Side-chain replacements in a nanobody against a Bacillota spore coat protein

Let's begin with a phenylalanine. It sits on a helix of our target, a spore coat protein from Bacillota, with a glutamate next door and a leucine and a methionine a turn away on either side. An approaching binder therefore meets greasy surface and negative charge side by side.

Here is the target: MRQLTPTEISSLREFLTMETTGLITLKTSEPLISDELLKQACRTGIAAAEGRIKAIQQFIQENNIADVQGVQQ

And here is our starting nanobody: QGQLVESGGGLVQPGGSLRLSCADAGDISSYVMTAWYRQAPGKERELVARILRGGNIKYADFVKGRFTISRDNAKSTLYLQMNSLKPEDTAMYYCARLDLDVPESSVYTYWGQGTRVTVSA

A model of the two together, with the target as the first chain:
């Protein structure tokens, strides 16, 4: 377990929110793309974002016991 | 090389300006945030400003509109424009980067060696 500074914790939580919102946008946009190369780039971006989100969530969960007090609003 | 190298520090008079640069040749896809910290002699290192990969910015309260953080992704460079400098701003200024390691589900902080800013009365 790595202890994060308050700045690092808040930045990770904000980044996770941004990644989650962006993933929703990509998933809703991908079916509307007609150019096959652009469509495949979008699918690749979806998979990469899913990987980052899972990694961040797992890291936060492993450290969330220290951060569970909810000081971040 | 994936190293952080700061430049642009120096000696200025109160009220002067400096622009700090941080060369960041690391993989742009892995960073969560980049930031400037400072440390004055005998004091704790403190956040100056931080920018998320998506562009969201936060400043420390003491900045009060005097500094501007920015990042040029095409040049892989982080900047800190420092205006209206005060003697209290005298410190070593460090560039920092928080990265996400996806396979390991872990985060790492990288630091540069710093650039000195002296604001002499």
């Amino acid at each position: 377990m790595r202890q994060l500074t308050p700045t690092e914790i808040s930045s990770l939580r904000e980044f996770l929110t941004m990644e989650t919102t962006g993933l929703i946008t990509l998933k809703t946009s991908e079916p509307l793309i007609s150019d096959e190369l652009l469509k495949q780039a979008c699918r690749t971006g979806i998979a990469a974002a899913e990987g980052r989100i899972k990694a961040i969530q797992q890291f936060i969960q492993e450290n969330n016991i220290a951060d569970v007090q909810g000081v971040q609003q | 090389q994936g190293q952080l190298v700061e430049s642009g520090g120096g000696l200025v008079q109160p009220g002067g300006s400096l622009r700090l640069s941080c060369a960041d040749a690391g993989d742009i896809s892995s960073y969560v945030m980049t930031a400037w910290y400072r440390q004055a002699p005998g004091k704790e290192r403190e956040l100056v400003a931080r920018i998320l990969r998506g562009g969201n910015i936060k400043y420390a309260d003491f900045v009060k509109g005097r500094f501007t953080i920015s990042r040029d992704n095409a040049k892989s460079t982080l900047y800190l424009q420092m205006n209206s400098l005060k003697p209290e701003d005298t410190a070593m200024y460090y560039c920092a980067r928080l990265d996400l390691d996806v396979p390991e589900s872990s985060v790492y902080t990288y630091w540069g060696q710093g650039t000195r800013v002296t604001v002499s009365a």

Every structure and binding outcome we discuss is computed, and none is measured. Residues are numbered sequentially along each chain, without an antibody numbering scheme. Each replacement is made in the binder and judged against the best design so far, which I call the parent sequence.

1. We start in CDR2 with Leu52Asp. The leucine rests against the target's Ser11, Glu14 and Met18. Leu52Asp leaves the predicted hold on the target looser than that of the parent sequence. No reliable bound arrangement emerges, but a plausible reason is that aspartate removes nonpolar contact while bringing a negative charge close to Glu14. We keep the leucine.

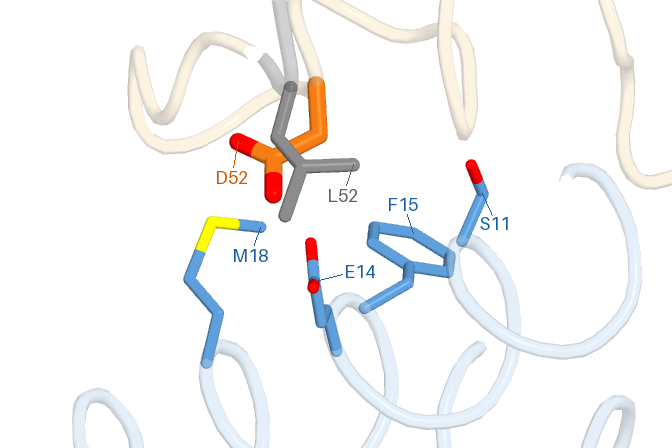
Leu52Asp is shown with the old side chain in gray, the new one in orange, and target residues Ser11, Glu14, Phe15 and Met18 in blue. Here and below, any dashes link polar atoms that lie close in one sampled model; the text follows the consensus of the predictions, so the two can differ.

2. Thr109Phe takes us to CDR3, where the threonine hydrogen-bonds to the target's Arg2 and Glu8. With this replacement, the computed affinity rises. The ring gives up those hydrogen bonds and lies against target Leu4, Glu8 and Ser11. The binder also shifts: its Val32 leaves target Leu12, its Leu47 leaves Thr7, and its Arg50 loses a salt bridge to Glu14. The broader packing apparently outweighs these losses, and this variant becomes the parent sequence.

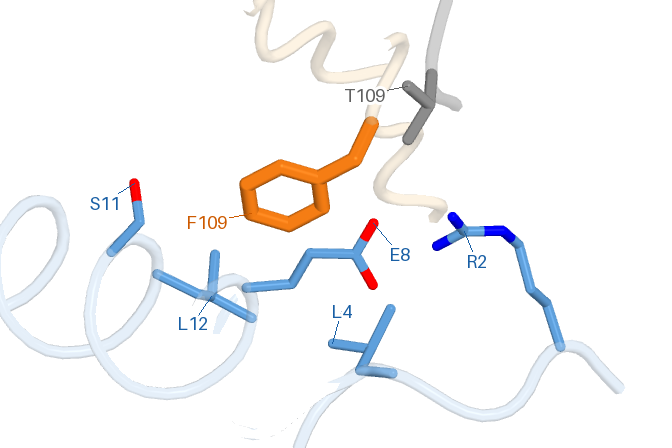
Thr109Phe is shown with target residues Arg2, Leu4, Glu8, Ser11 and Leu12.

3. Val107Ile adds one carbon to a CDR3 valine that nestles against the target's Leu12 and Phe59. In predicted binding, this variant is severely impaired. It cannot be placed on the target with confidence. Both side chains are hydrophobic and branched, so I suspect there is simply too little room, and the valine stays.

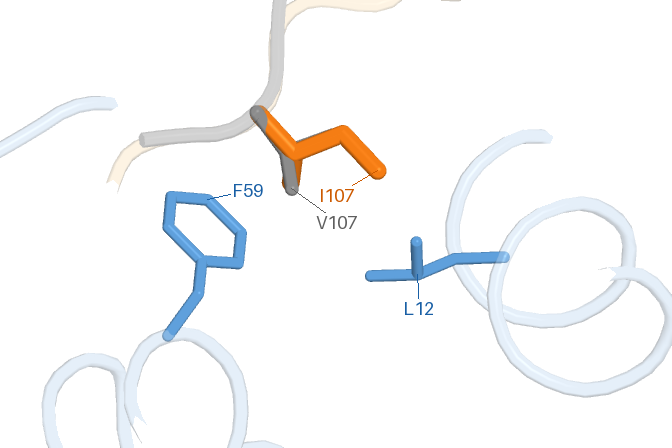
Val107Ile is overlaid on the parent's pose beside target Leu12 and Phe59.

4. Phe109Met puts a flexible chain in place of the ring that covers target Leu4, Glu8 and Ser11. Here is the call: predicted binding is about flat. Methionine keeps only the contact with Glu8, but the binder moves, so that its Tyr37 hydrogen-bonds to target Glu8 and its Arg50 regains a hydrogen bond to Ser11 and the salt bridge to Glu14. These polar gains may offset the lost packing. With no clear advantage, we carry phenylalanine forward.

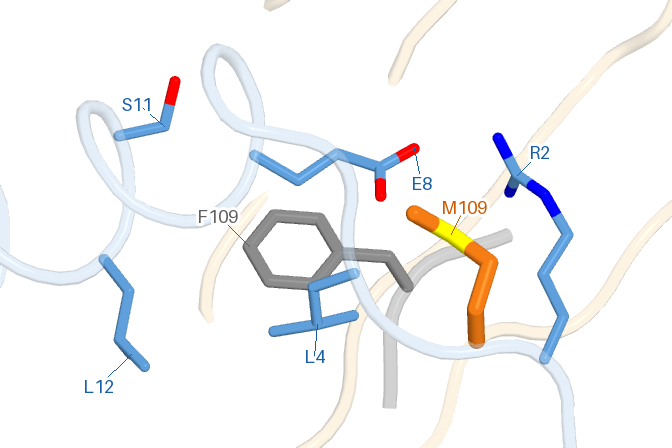
Phe109Met appears among target residues Arg2, Leu4, Glu8, Ser11 and Leu12.

5. Val107Met offers a longer, unbranched side chain where the valine meets target Leu12 and Phe59. It leaves the modelled grip far looser than that of the parent sequence. There is no trustworthy complex to inspect. Taken with isoleucine, this suggests a space sized for valine, where flexibility cannot make up for extra bulk.

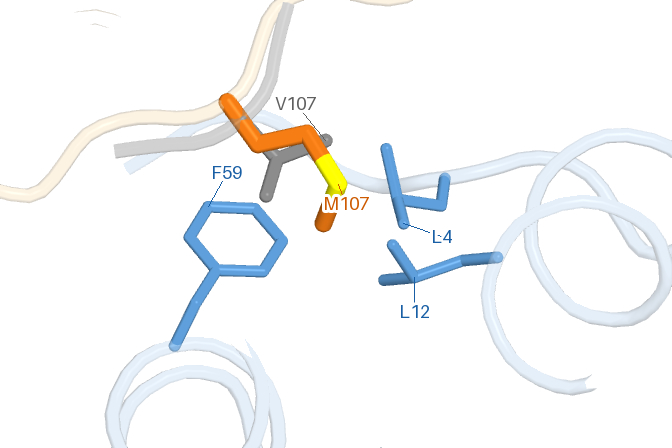
Val107Met is overlaid on the parent's pose near target Leu4, Leu12 and Phe59.

6. Phe109Tyr adds a hydroxyl to the ring lying on target Leu4, Glu8 and Ser11. With the binder modified this way, its expected affinity falls steeply. The prediction settles on no convincing placement. Perhaps the hydroxyl crowds the target or is buried without a partner, a cost that neither phenylalanine nor methionine would pay.

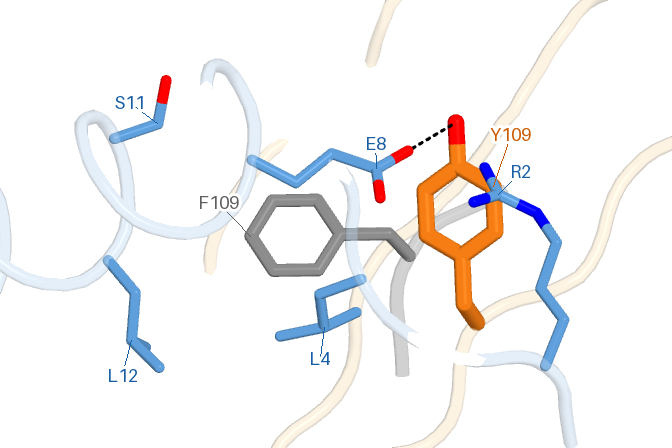
Phe109Tyr is drawn with target Arg2, Leu4, Glu8, Ser11 and Leu12.

7. Met33His changes a CDR1 residue that, in the parent sequence, only grazes the target's Ser11. As far as computed binding goes, the variant is badly impaired. Its position on the target becomes uncertain, and so slight an original contact does not explain so large a loss. A rigid, polar ring may disturb the binder's own packing, but that is a guess.

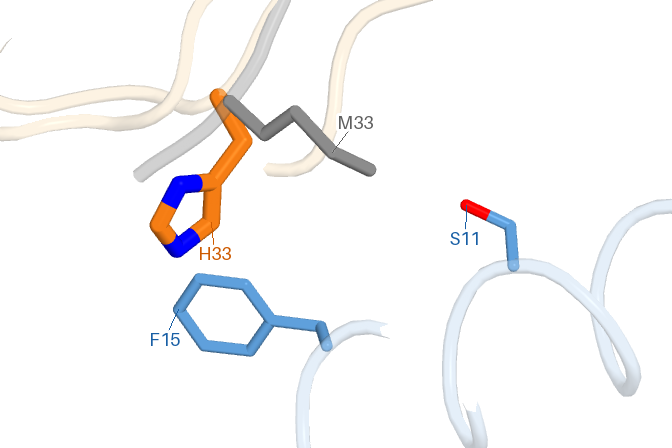
Met33His is superimposed on the parent's pose with target Ser11 and Phe15.

8. Leu100Trp enlarges a CDR3 side chain that leans on the target's Arg52 and Ile56. The call this time is that predicted binding is far down. We get no dependable view of the new contacts. Leucine can pack against both an isoleucine and the hydrocarbon stem of an arginine, and the much larger indole probably cannot fit the same space.

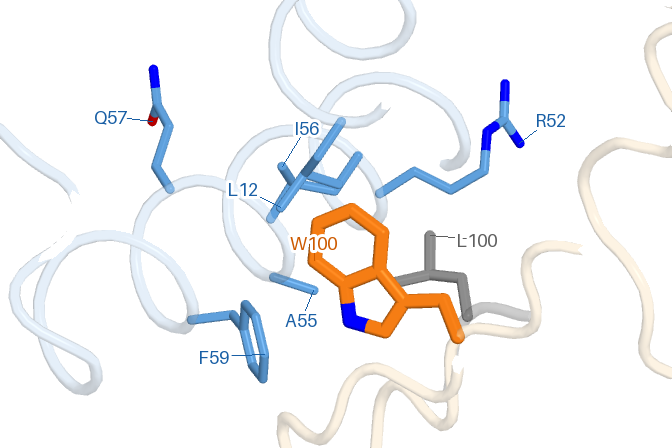
Leu100Trp is overlaid on the parent's pose amid target residues including Arg52, Ala55, Ile56 and Phe59.

9. Ser105Thr adds a methyl group to a CDR3 serine that touches target Ala55 and Gln58 and hydrogen-bonds to the latter. The replacement leaves the predicted hold much looser. No bound geometry is well supported. Threonine still has a hydroxyl, so the likely trouble is its branch, which could crowd the helix or turn the hydroxyl away from Gln58.

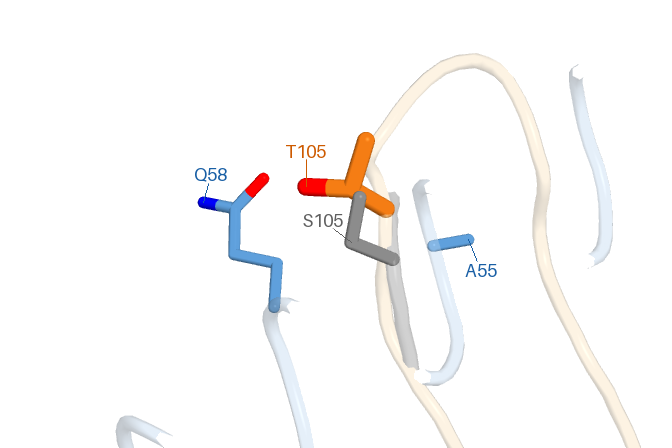
Ser105Thr is shown beside target Ala55 and Gln58.

10. Ser105Gly removes that same side chain from its place against target Ala55 and Gln58. With this change, the modelled affinity falls sharply. Again the binder has no clear seat on the target. Glycine lacks the hydroxyl and may make the loop floppier, so the two variants together suggest that this position needs both small size and a hydrogen-bonding group. Serine stays.

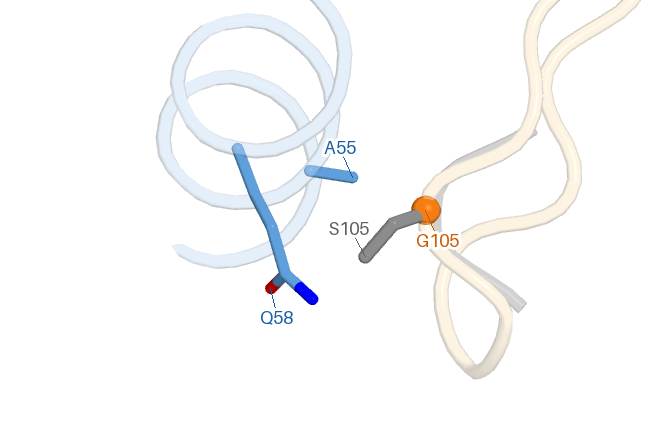
Ser105Gly is shown beside target Ala55 and Gln58.

11. Leu98Ile moves the branch point of a CDR3 side chain that now rests on the target's Phe15. In terms of predicted binding, the variant is heavily impaired. Its contacts cannot be assigned with any assurance. Since the two residues are isomers, shape is the probable cause: branching next to the backbone may spoil the fit to the ring or strain the base of the loop.

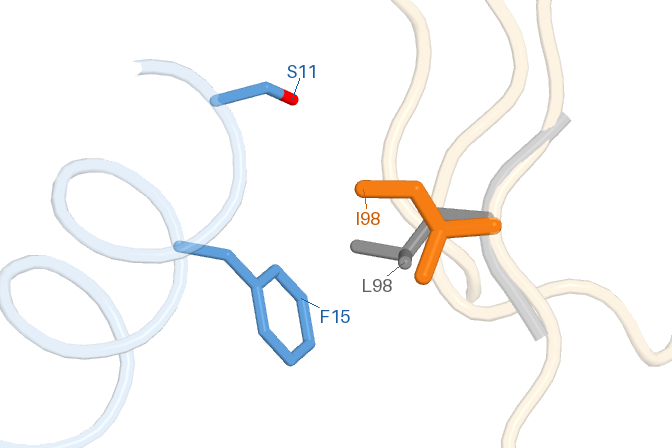
Leu98Ile is superimposed on the parent's pose with target Ser11 and Phe15.

12. Val32Ile lengthens a CDR1 valine that also touches target Phe15. Here the call is that computed binding is down by a wide margin. No credible complex comes out of the prediction. The extra carbon may upset a close fit against the ring, although we have no contacts to confirm it. We keep the valine.

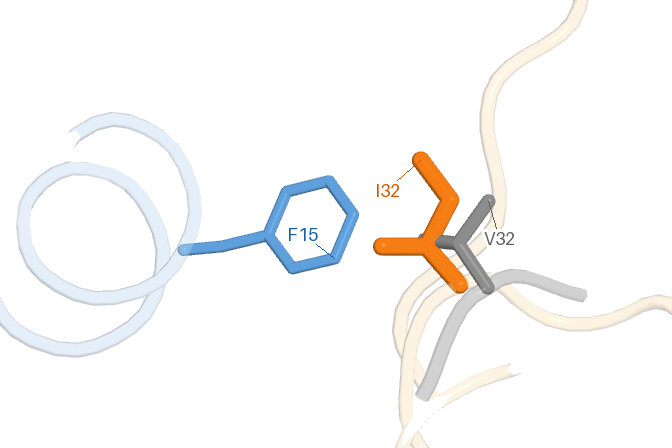
Val32Ile is overlaid on the parent's pose next to target Phe15.

13. Leu52Thr returns us to CDR2, where the leucine now lies against target Phe15 and Met18. It leaves the predicted hold far tighter than that of the parent sequence. Threonine keeps both partners while the binder resettles: its Met33 reaches target Phe15, its Asn56 meets Met18, and its Arg50 recovers the salt bridge to Glu14. A smaller side chain seems to let these neighbors close in, and threonine, unlike aspartate, brings no charge to repel Glu14. This variant becomes the parent sequence.

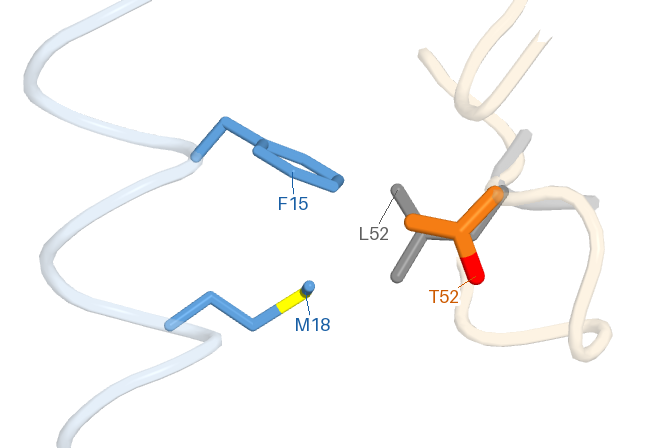
Leu52Thr is drawn with target Phe15 and Met18.

14. Phe109Asp puts a short, acidic side chain where the ring still contacts target Leu4, Glu8 and Ser11. With this replacement, the expected affinity falls a long way. The binder's placement is unresolved. Aspartate presumably both forfeits the packing and repels Glu8, which fits the better showing of nonpolar residues at this position.

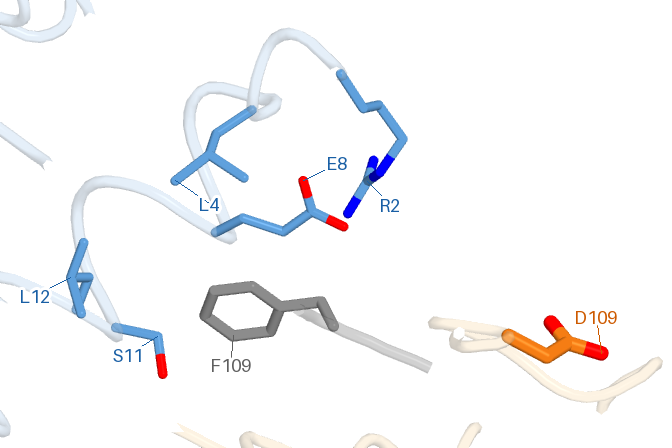
Phe109Asp is overlaid on the parent's pose with target Arg2, Leu4, Glu8, Ser11 and Leu12.

15. Glu104Arg reverses the charge of a CDR3 residue that makes no consistent contact with the target. In modelled binding, the variant is essentially unchanged. Arginine finds no lasting partner either, so this position probably faces solvent, even though the serine next to it is so sensitive. We retain the glutamate.

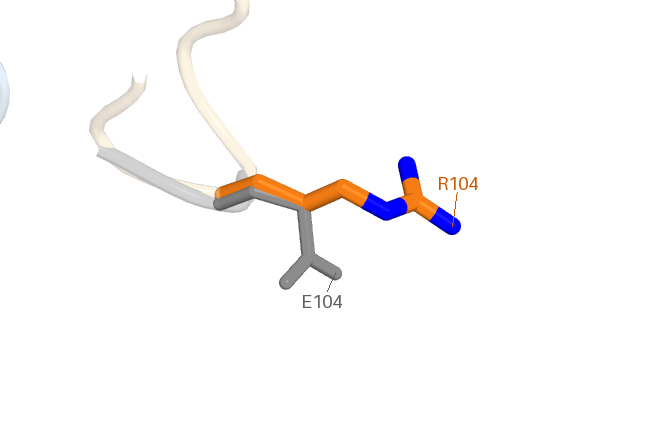
Glu104Arg is shown with no target residue near enough to draw.

16. Val32Tyr sets an aromatic ring where the valine touches target Phe15. Here is the call: predicted binding is down. Tyrosine keeps Phe15, reaches target Glu19 and Arg52, and hydrogen-bonds to Glu19. Elsewhere, binder Arg45 gains a backbone hydrogen bond to target Thr7, and binder Arg50 meets Phe15 while binder Thr52 loses it. As with isoleucine, a larger residue may disturb the fit around Phe15, and the added contacts apparently do not repay that cost. The valine stays.

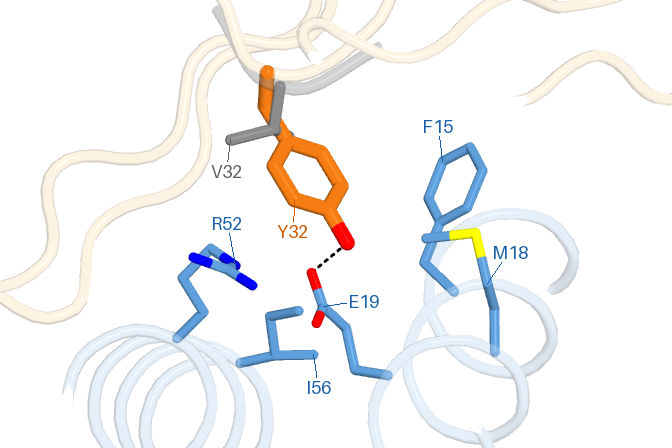
Val32Tyr appears with target Phe15, Met18, Glu19, Arg52 and Ile56.

The best design overall is therefore Leu52Thr+Thr109Phe. It is predicted to bind far better than the starting nanobody, with moderate confidence in the modelled interface.

Its sequence is: QGQLVESGGGLVQPGGSLRLSCADAGDISSYVMTAWYRQAPGKERELVARITRGGNIKYADFVKGRFTISRDNAKSTLYLQMNSLKPEDTAMYYCARLDLDVPESSVYFYWGQGTRVTVSA

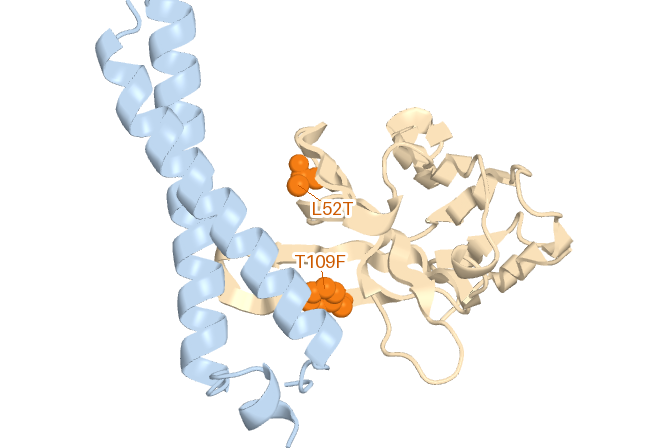
The whole complex is shown with the target in pale blue, the binder in pale orange, and the side chains changed by Leu52Thr+Thr109Phe as orange spheres.

So what does this target want from a binder? The predictions favor a snug collar around its Phe15, made of the binder's Val32, Met33 and Leu98 and a small, uncharged threonine at position 52. Beside that collar, binder Asn56 covers target Met18, and binder Arg50 supplies a positive charge for Glu14. At position 109 they favor a sizeable nonpolar side chain, either phenylalanine against target Leu4, Glu8 and Ser11 or methionine, which does about as well where it is tried. The binder's framework residues Tyr37 and Trp111 add packing and hydrogen bonds nearby, though no variant tests them.

Along the rest of CDR3, the predictions favor modest side chains: Leu100 against target Arg52 and Ile56, Ser105 hydrogen-bonded to Gln58, and Val107 against Leu12 and Phe59. The untested binder Val102 lies on target Gly51 and Arg52, while position 104 accepts either charge. In the binder, the predictions argue against negative charge at 52 or 109, a ring hydroxyl at 109, histidine at 33, glycine at 105, and extra bulk at 32, 100, 105 or 107. Above all, they favor exact shape, since even leucine to isoleucine at 98 carries a large predicted cost.